# Side-Chain Edits in a Helical Minibinder against 8-oxo-dGTP Diphosphatase

## The starting design and how it sits

The target is 8-oxo-dGTP diphosphatase from Planctomycetia, possibly a single domain of the full protein. Enzymes of this family hydrolyse an oxidized nucleotide before it can be built into DNA. The binder is a 65-residue helical minibinder.

Target sequence: MSEIKKIAIAVVEDNGRFLVGPRCSDDPLNGLNEFPGGKVEPGETVVAAAIRECNEEAGIEVRAVGFYPMTIHHYDHVSVELNFIACVPAGESELQNEFRWIERELLAEYAFPEGNAEILATLANQTTPKPLF

Starting design: MSEEERRERLKELERRAEELRKELGRDPILDNFIERALEFVEDGGIDITVEEFSKKVREYKEKLQ

Predicted starting complex, target first:
């Protein structure tokens, strides 16, 4: 029986652009593109984790404004619960770790991990984010 | 809304969420929707009445079918 890991992902949007950076990891997903994100820490909400990961990975302060539908993705040895939190910039920041803004229309041109297929389809079909609330 | 009012609203929403889980049954996707909504109320990201919350949960359940 596989355990499902809870992951918080920040979908940060500014003026029709999304914050994306290269994945740096020891796993086969190294070099693919990703949104800021990571494991939810004990005692931490998913929303708080998404905000924290943006600051840690991309060097940007953000405000959470909604969420997209969760997906569960099954890799060979682990399943992940991907929680997508819609965010916007919340102040002056300098981007780090090669994170950059990519136009909505161009997201499909980039290689992302397979677990992101649904969120990418959602973003491609909307002119503005539509949080579930 | 004041911090105290927000805490009271959150308690009401948590009670309603439990009632909805019992009524609508167990569904991991619906449970996730409810949990995220409660986190947004807790963090001050939205201000929603118990009635609006219930309506959105039921609407989301309908879409899952």
């Amino acid at each position: 029986m596989s355990e499902i890991k809870k992951i918080a992902i920040a979908v940060v949007e500014d003026n029709g652009r999304f914050l994306v950076g290269p994945r740096c990891s020891d796993d086969p997903l190294n070099g693919l593109n990703e949104f800021p994100g990571g494991k939810v820490e004990p005692g931490e909400t998913v929303v708080a984790a998404a905000i924290r990961e943006c600051n840690e990975e991309a060097g940007i302060e953000v405000r959470a404004v909604g969420f997209y539908p969760m997906t569960i993705h099954h890799y060979d040895h682990v399943s992940v619960e991907l929680n997508f939190i819609a965010c916007v910039p919340a102040g002056e920041s300098e981007l780090q770790n090669e994170f950059r803004w990519i136009e909505r229309e161009l997201l499909a041109e980039y290689a992302f991990p397979e677990g992101n297929a649904e969120i990418l389809a959602t973003l491609a079909n909307q002119t503005t984010p539509k949080p579930l609330f | 809304m004041s911090e105290e009012e927000r805490r009271e609203r959150l308690k009401e929403l948590e009670r309603r969420a439990e009632e909805l889980r019992k009524e609508l049954g167990r569904d991991p996707i619906l449970d996730n929707f409810i949990e995220r909504a409660l986190e947004f109320v807790e963090d001050g990201g939205i201000d929603i009445t118990v009635e609006e919350f219930s309506k959105k949960v039921r609407e989301y359940k309908e879409k899952l079918q």

Every structure and every outcome below is computed: a structure prediction model scores the interface and that score settles each comparison, with no assay behind it.

In the starting model, the second helix of the binder supplies most of the interface. Binder Phe40 sits against target Val47, Ala64, Val65, Gly66 and Phe67, a largely nonpolar surface. One side of this contact is polar: binder Glu39 lies against target Thr45 and hydrogen-bonds to the backbone of Val46, while binder Arg36 covers Val46 and Phe67 and hydrogen-bonds to Asn83, despite having the like-charged Lys6 nearby. Binder Asn32 also hydrogen-bonds to Asn83 and touches Met70.

Towards the target's C-terminus, binder Phe33 meets Phe67, Leu132 and Phe133. Binder Ala37, Ile46, Ile48 and Lys56 also touch Phe133, and binder Tyr60, on the third helix, touches Leu132.

Each mutant below is built on the best design so far and compared with it.

## 1. p.Arg36Gln with p.Asp43Val

Here p.Arg36Gln with p.Asp43Val lowers predicted binding, and the starting design remains the best design so far. Both positions are on the second helix. Before the edits, binder Arg36 covers target Val46 and Phe67 and hydrogen-bonds to Asn83, while Asp43 only grazes Thr45 and Val47. The mutant's placement is too uncertain to read new contacts from. One inference is that glutamine, shorter and uncharged, cannot replace all that arginine does. The two edits arrive together, however, so the loss cannot be assigned to either.

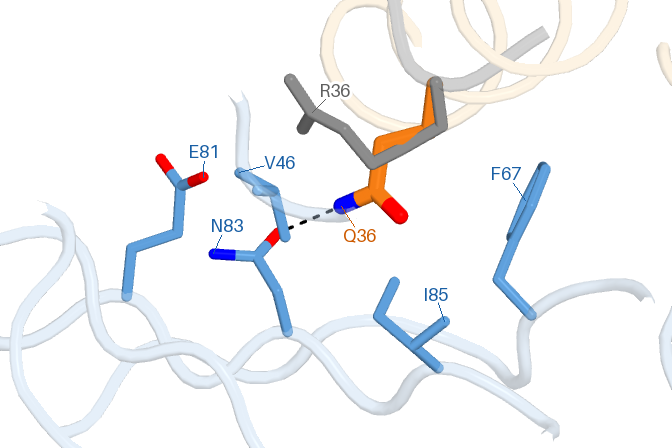
Close-up of p.Arg36Gln near target residues Val46, Phe67, Glu81, Asn83 and Ile85, with the old side chain in gray, the new one in orange and the target in blue. Throughout, dashed lines are the polar contacts of just the one model drawn; the text counts only contacts that most of the models share.

## 2. p.Phe33Val

Engineered into the best design so far, the p.Phe33Val mutation is predicted to preserve binding to the target; the edit is not carried forward. Binder Phe33, on the second helix, rests against target Phe67, Leu132 and Phe133. Valine is much smaller and has no aromatic ring, yet the model keeps it in contact with the same three residues. The likely reading is that this part of the target asks for a nonpolar side chain more than for an aromatic one.

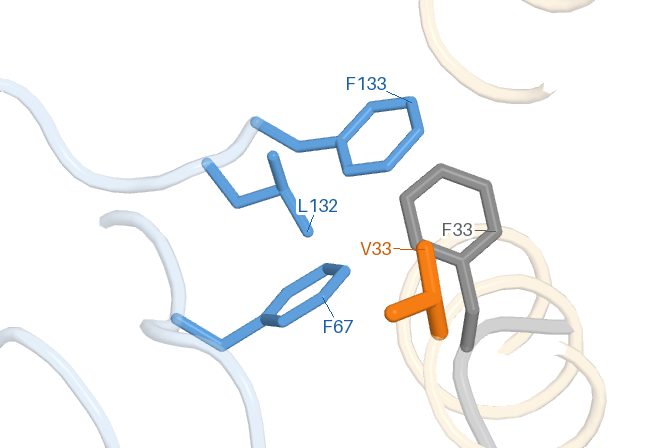
Close-up of p.Phe33Val with target residues Phe67, Leu132 and Phe133.

## 3. p.Pro28Ile

With p.Pro28Ile, predicted binding improves, and the mutant becomes the best design so far. Position 28 lies early in the second helix, at the edge of the interface. Proline makes only slight contact with target Met70, whereas isoleucine reaches target Ile72 and rests against it. The gain plausibly reflects this added contact between two nonpolar side chains. Ile28 is carried forward.

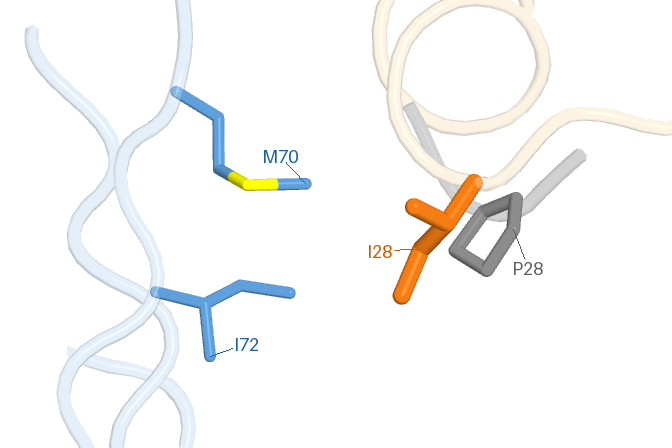
Close-up of p.Pro28Ile with target residues Met70 and Ile72.

## 4. p.Glu39Ala with p.Gly44Ile

What is modeled in this case is p.Glu39Ala with p.Gly44Ile, and the pair appears to impair binding to the target; neither edit is kept. Binder Glu39 contacts target Thr45 and hydrogen-bonds to the backbone of Val46. Gly44, in the loop after the helix, has no steady target contact. The mutant has no reliable placement, so its contacts cannot be described. Alanine has no polar group with which to replace glutamate's hydrogen bond, which may contribute to the loss, but the isoleucine introduced alongside it could matter as well.

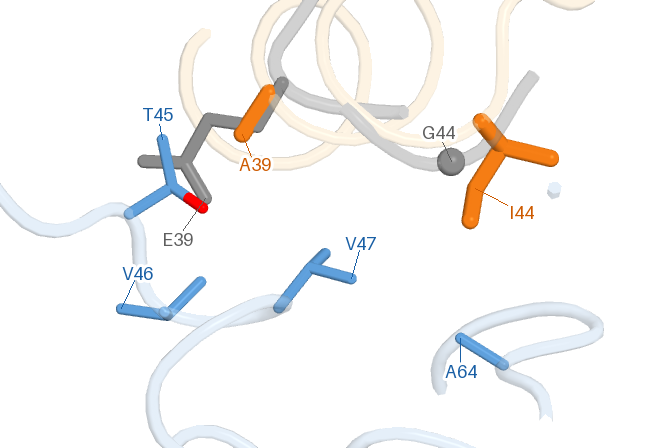
Close-up of p.Glu39Ala and p.Gly44Ile with target residues Thr45, Val46, Val47 and Ala64.

## 5. p.Glu39Ala with p.Phe40Tyr

Scored: p.Glu39Ala with p.Phe40Tyr. Verdict: a large predicted loss, and the best design so far is unchanged. The two edits fall on neighbouring residues at the centre of the interface. Glu39 provides the hydrogen bond to the backbone of target Val46, and Phe40 covers Val47, Ala64, Val65, Gly66 and Phe67. Once again the model does not settle on a dependable pose. Tyrosine keeps the aromatic ring but brings a polar hydroxyl to a mostly nonpolar surface, a possible cost. How much of the damage belongs to each edit remains open.

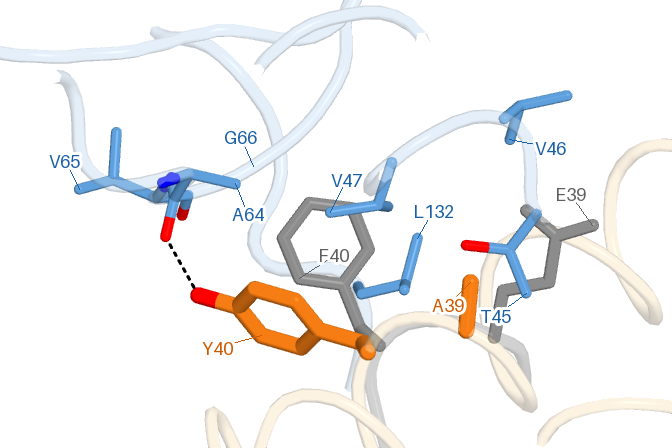
Close-up of p.Phe40Tyr and p.Glu39Ala with target residues Thr45, Val46, Val47, Ala64, Val65, Gly66 and Leu132.

## 6. p.Arg36Glu

Here p.Arg36Glu sharply lowers predicted binding, and arginine stays. This edit stands alone, so the effect belongs to position 36. Arg36 lies along target Val46 and Phe67 and hydrogen-bonds to Asn83. Because target Lys6 is close by, a negative charge might look attractive here, but the prediction goes firmly the other way. No trustworthy pose exists for the mutant. As with glutamine in the first mutant, the replacement is shorter than arginine, and the loss of reach is a plausible reason.

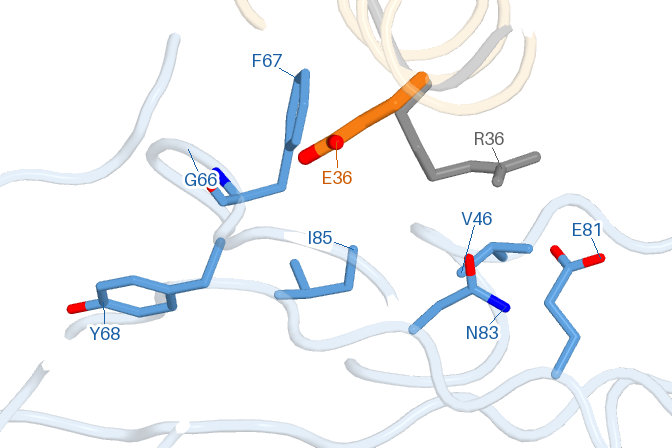
Close-up of p.Arg36Glu, laid onto the earlier design's pose, with target residues Val46, Gly66, Phe67, Tyr68, Glu81, Asn83 and Ile85.

## 7. p.Asn32Ser

Engineered into the best design so far, the p.Asn32Ser mutation is expected to preserve binding to the target, and asparagine is retained. In the current model, binder Asn32 touches target Met70 and hydrogen-bonds to both Glu81 and Asn83. Serine, which is smaller, keeps the contact with Met70 but shows neither hydrogen bond. Since the prediction hardly moves, these two bonds probably contribute little to the score.

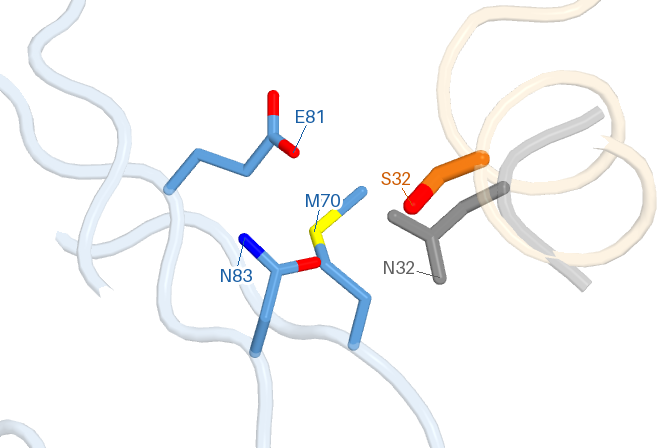
Close-up of p.Asn32Ser with target residues Met70, Glu81 and Asn83.

## 8. p.Phe40Leu

With p.Phe40Leu, predicted binding improves by a large margin, and the mutant becomes the best design so far. Leucine keeps every contact that phenylalanine makes, with target Val47, Ala64, Val65, Gly66 and Phe67, and adds Phe133. Nearby, binder Glu39 gains contacts with Val46 and Val47, and Asp43 gains one with Val47. Ile28 loses its contact with Ile72 in this model. A compact, nonaromatic side chain may suit this nonpolar surface better and let its neighbours come closer. Leu40 joins Ile28 in the design carried forward.

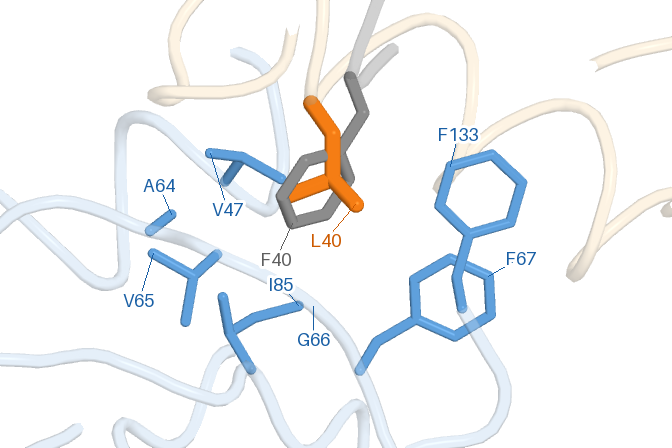
Close-up of p.Phe40Leu with target residues Val47, Ala64, Val65, Gly66, Phe67, Ile85 and Phe133.

## 9. p.Glu39Arg

What is modeled in this case is p.Glu39Arg, and it appears to impair binding to the target severely; glutamate stays. Glu39 now touches target Thr45, Val46 and Val47 and hydrogen-bonds to the backbone of both valines. The mutant has no pose worth interpreting. Arginine reverses the charge and cannot accept hydrogen bonds as a carboxylate does, which probably explains the loss. As a single edit, it shows directly that the model is sensitive to this position.

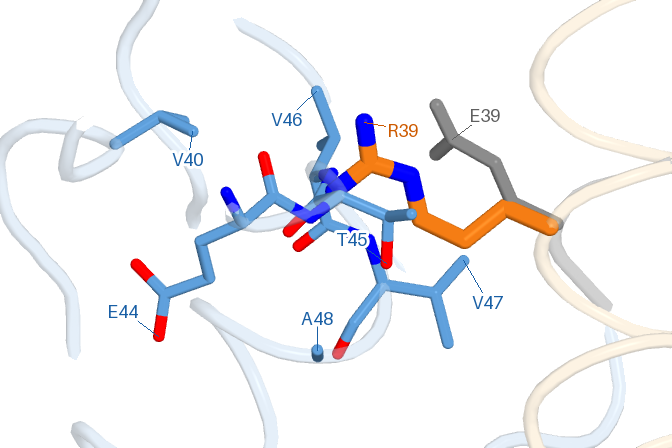
Close-up of p.Glu39Arg, laid onto the earlier design's pose, with target residues Val40, Glu44, Thr45, Val46, Val47 and Ala48.

## 10. p.Ala37Met

Scored: p.Ala37Met. Verdict: neutral by prediction, and alanine is kept. Binder Ala37, on the second helix, lies against target Phe67 and Phe133. The longer methionine keeps the contact with Phe67 but not the one with Phe133. Both side chains are nonpolar, and the extra bulk apparently buys nothing here.

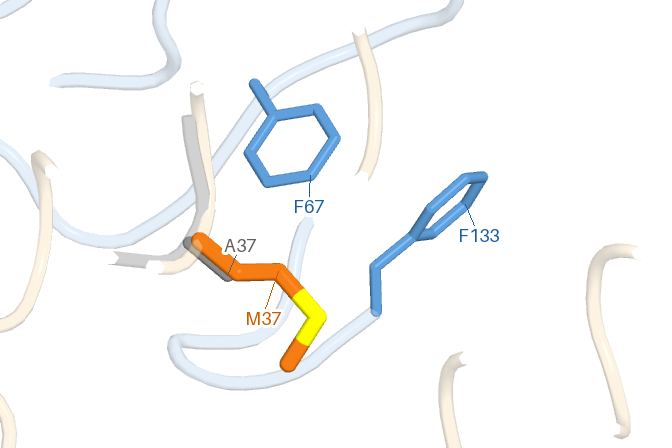
Close-up of p.Ala37Met with target residues Phe67 and Phe133.

## 11. p.Asp43Gln

Here p.Asp43Gln keeps predicted binding steady, and aspartate remains in the best design so far. Asp43, near the end of the second helix, hydrogen-bonds to target Thr45 and also touches Val47 and Ala48. Glutamine retains only the contact with Val47. Elsewhere, Glu39 loses its contact with Val46, and Leu40 its contact with Phe133. That so many changes leave the prediction level suggests that none of the lost contacts is critical to the score.

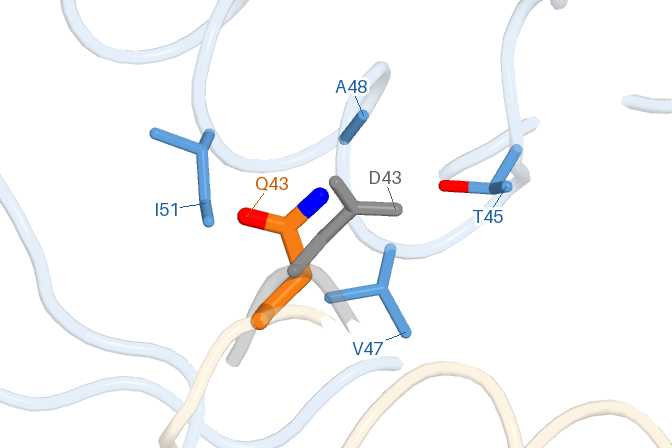
Close-up of p.Asp43Gln with target residues Thr45, Val47, Ala48 and Ile51.

## 12. p.Glu35Asp with p.Asp43Val

Engineered into the best design so far, p.Glu35Asp with p.Asp43Val is predicted to tighten binding to the target, and both edits are carried forward. Binder Glu35 forms a salt bridge with target Lys6; the shorter aspartate makes no steady contact. Val43 gives up the hydrogen bond to Thr45 and the contact with Ala48 but still meets Val47. The contacts from Glu39 to Val46 and from Leu40 to Phe133 also disappear. The contact list therefore shows mostly losses and does not explain the gain. A nonpolar valine beside Val47 is a reasonable match, but the pair cannot be credited to either edit.

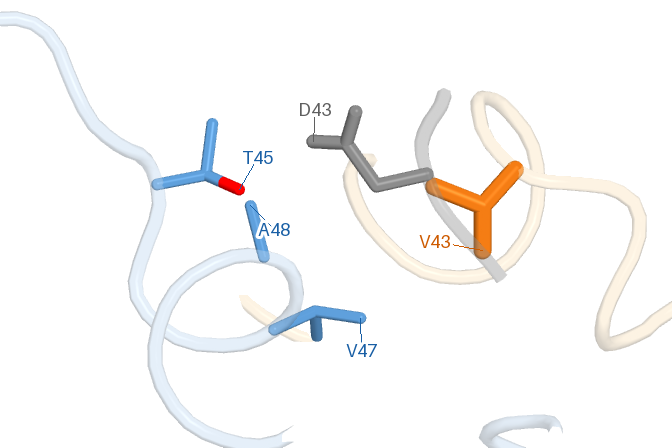
Close-up of p.Asp43Val with target residues Thr45, Val47 and Ala48.

## 13. p.Ala37Met, in the updated design

With p.Ala37Met introduced again, now beside Asp35 and Val43, predicted binding holds steady, and alanine stays. This time methionine touches both target Phe67 and Phe133, as alanine does, while binder Phe33 loses its contact with Phe133. One contact may simply be standing in for another at the same nonpolar surface.

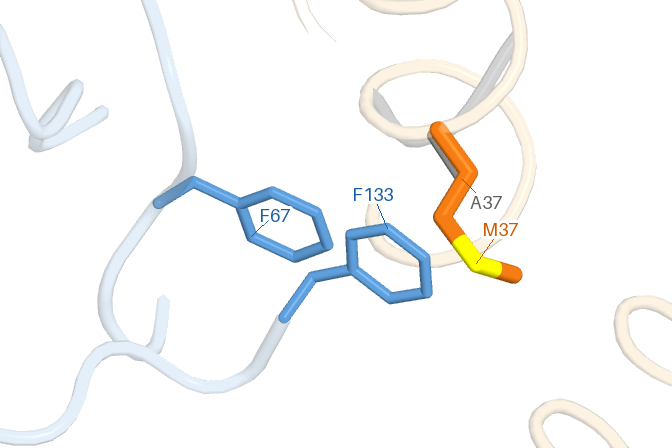
Close-up of p.Ala37Met in the updated design with target residues Phe67 and Phe133.

## 14. p.Gly45Met

What is modeled in this case is p.Gly45Met, and it appears to impair binding to the target severely; glycine is kept. Gly45 sits in the loop after the second helix, just brushing target Ala64 and Val65. Methionine contacts Arg63 and Ala64, but Leu40 loses Val65 and Val43 loses Val47. The large side chain probably disturbs the neighbouring nonpolar contacts, costing more than its own contacts return.

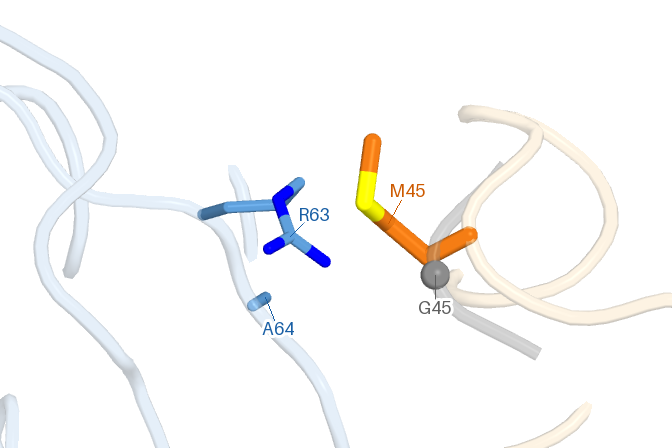
Close-up of p.Gly45Met with target residues Arg63 and Ala64.

## 15. p.Ile29Leu

Scored: p.Ile29Leu. Verdict: neutral by prediction, and isoleucine stays. Ile29, early in the second helix, makes marginal contact with target Met70, and leucine makes a fuller one. The two side chains are equal in size and similarly nonpolar, so a small effect is unsurprising.

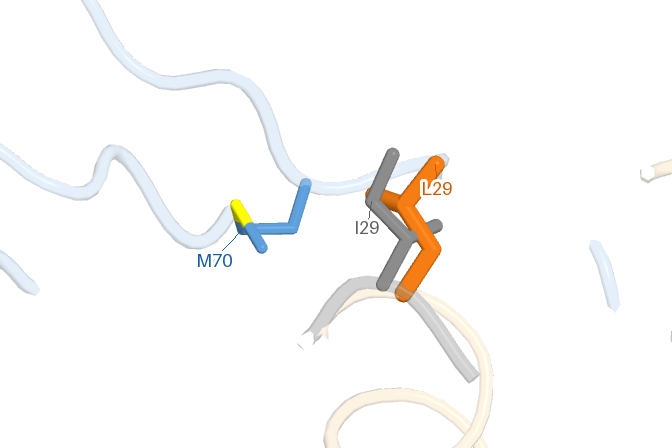
Close-up of p.Ile29Leu with target residue Met70.

## 16. p.Arg7Lys

Here p.Arg7Lys keeps predicted binding steady, and the edit is not adopted. Position 7 is on the first helix and has no steady target contact with either side chain. The edit also preserves the positive charge, in keeping with the flat result.

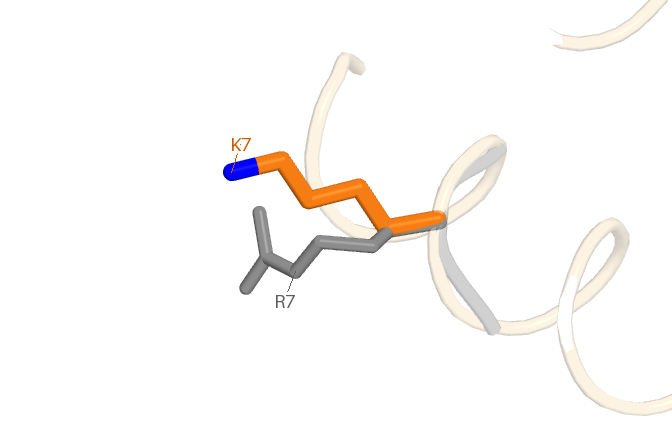
Close-up of p.Arg7Lys, with no target residue close enough to be drawn.

## The final design

The overall best is the mutant from section 12, carrying p.Pro28Ile, p.Glu35Asp, p.Phe40Leu and p.Asp43Val. It is predicted to bind far better than the starting design, and its modeled interface is confident. Ile28 again touches target Ile72 in this model.

Final design: MSEEERRERLKELERRAEELRKELGRDIILDNFIDRALELVEVGGIDITVEEFSKKVREYKEKLQ

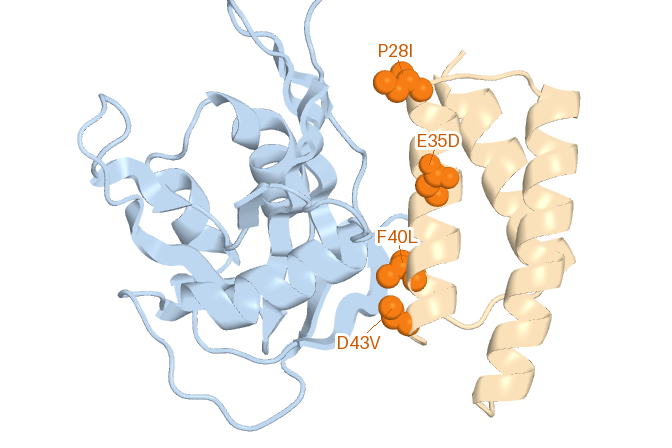
The whole final complex, with the target in pale blue, the binder in pale orange and the side chains that differ from the start as orange spheres.

## What this target wants from a binder

The predictions favor a second helix that sets a nonpolar centre beside a few well-placed polar groups. At position 40, facing target Val47, Ala64, Val65, Gly66 and Phe67, they favor leucine over phenylalanine. Tyrosine appears only alongside the loss of Glu39, so its own effect is unresolved.

Two neighbours look demanding. Position 39 favors glutamate, which can hydrogen-bond to the target backbone at Val46 and Val47; arginine is heavily penalized, and alanine does poorly in both pairs that contain it. Position 36 favors arginine, which spans Val46, Phe67 and Asn83. Glutamate fails there on its own, and glutamine fares badly in a pair.

Around the edge, the predictions favor isoleucine over proline at position 28. Valine at 43 is favored only together with aspartate at 35, and its one other appearance, beside p.Arg36Gln, is a loss. Other positions are forgiving: 33 accepts phenylalanine or valine, 37 alanine or methionine, 29 isoleucine or leucine, and 32 asparagine or serine.

What to avoid, on this evidence, is charge reversal at 36 or 39 and a bulky side chain in place of Gly45. Counting contacts is also a poor guide by itself: several mutants lose contacts at no predicted cost, and one pair improves while losing them.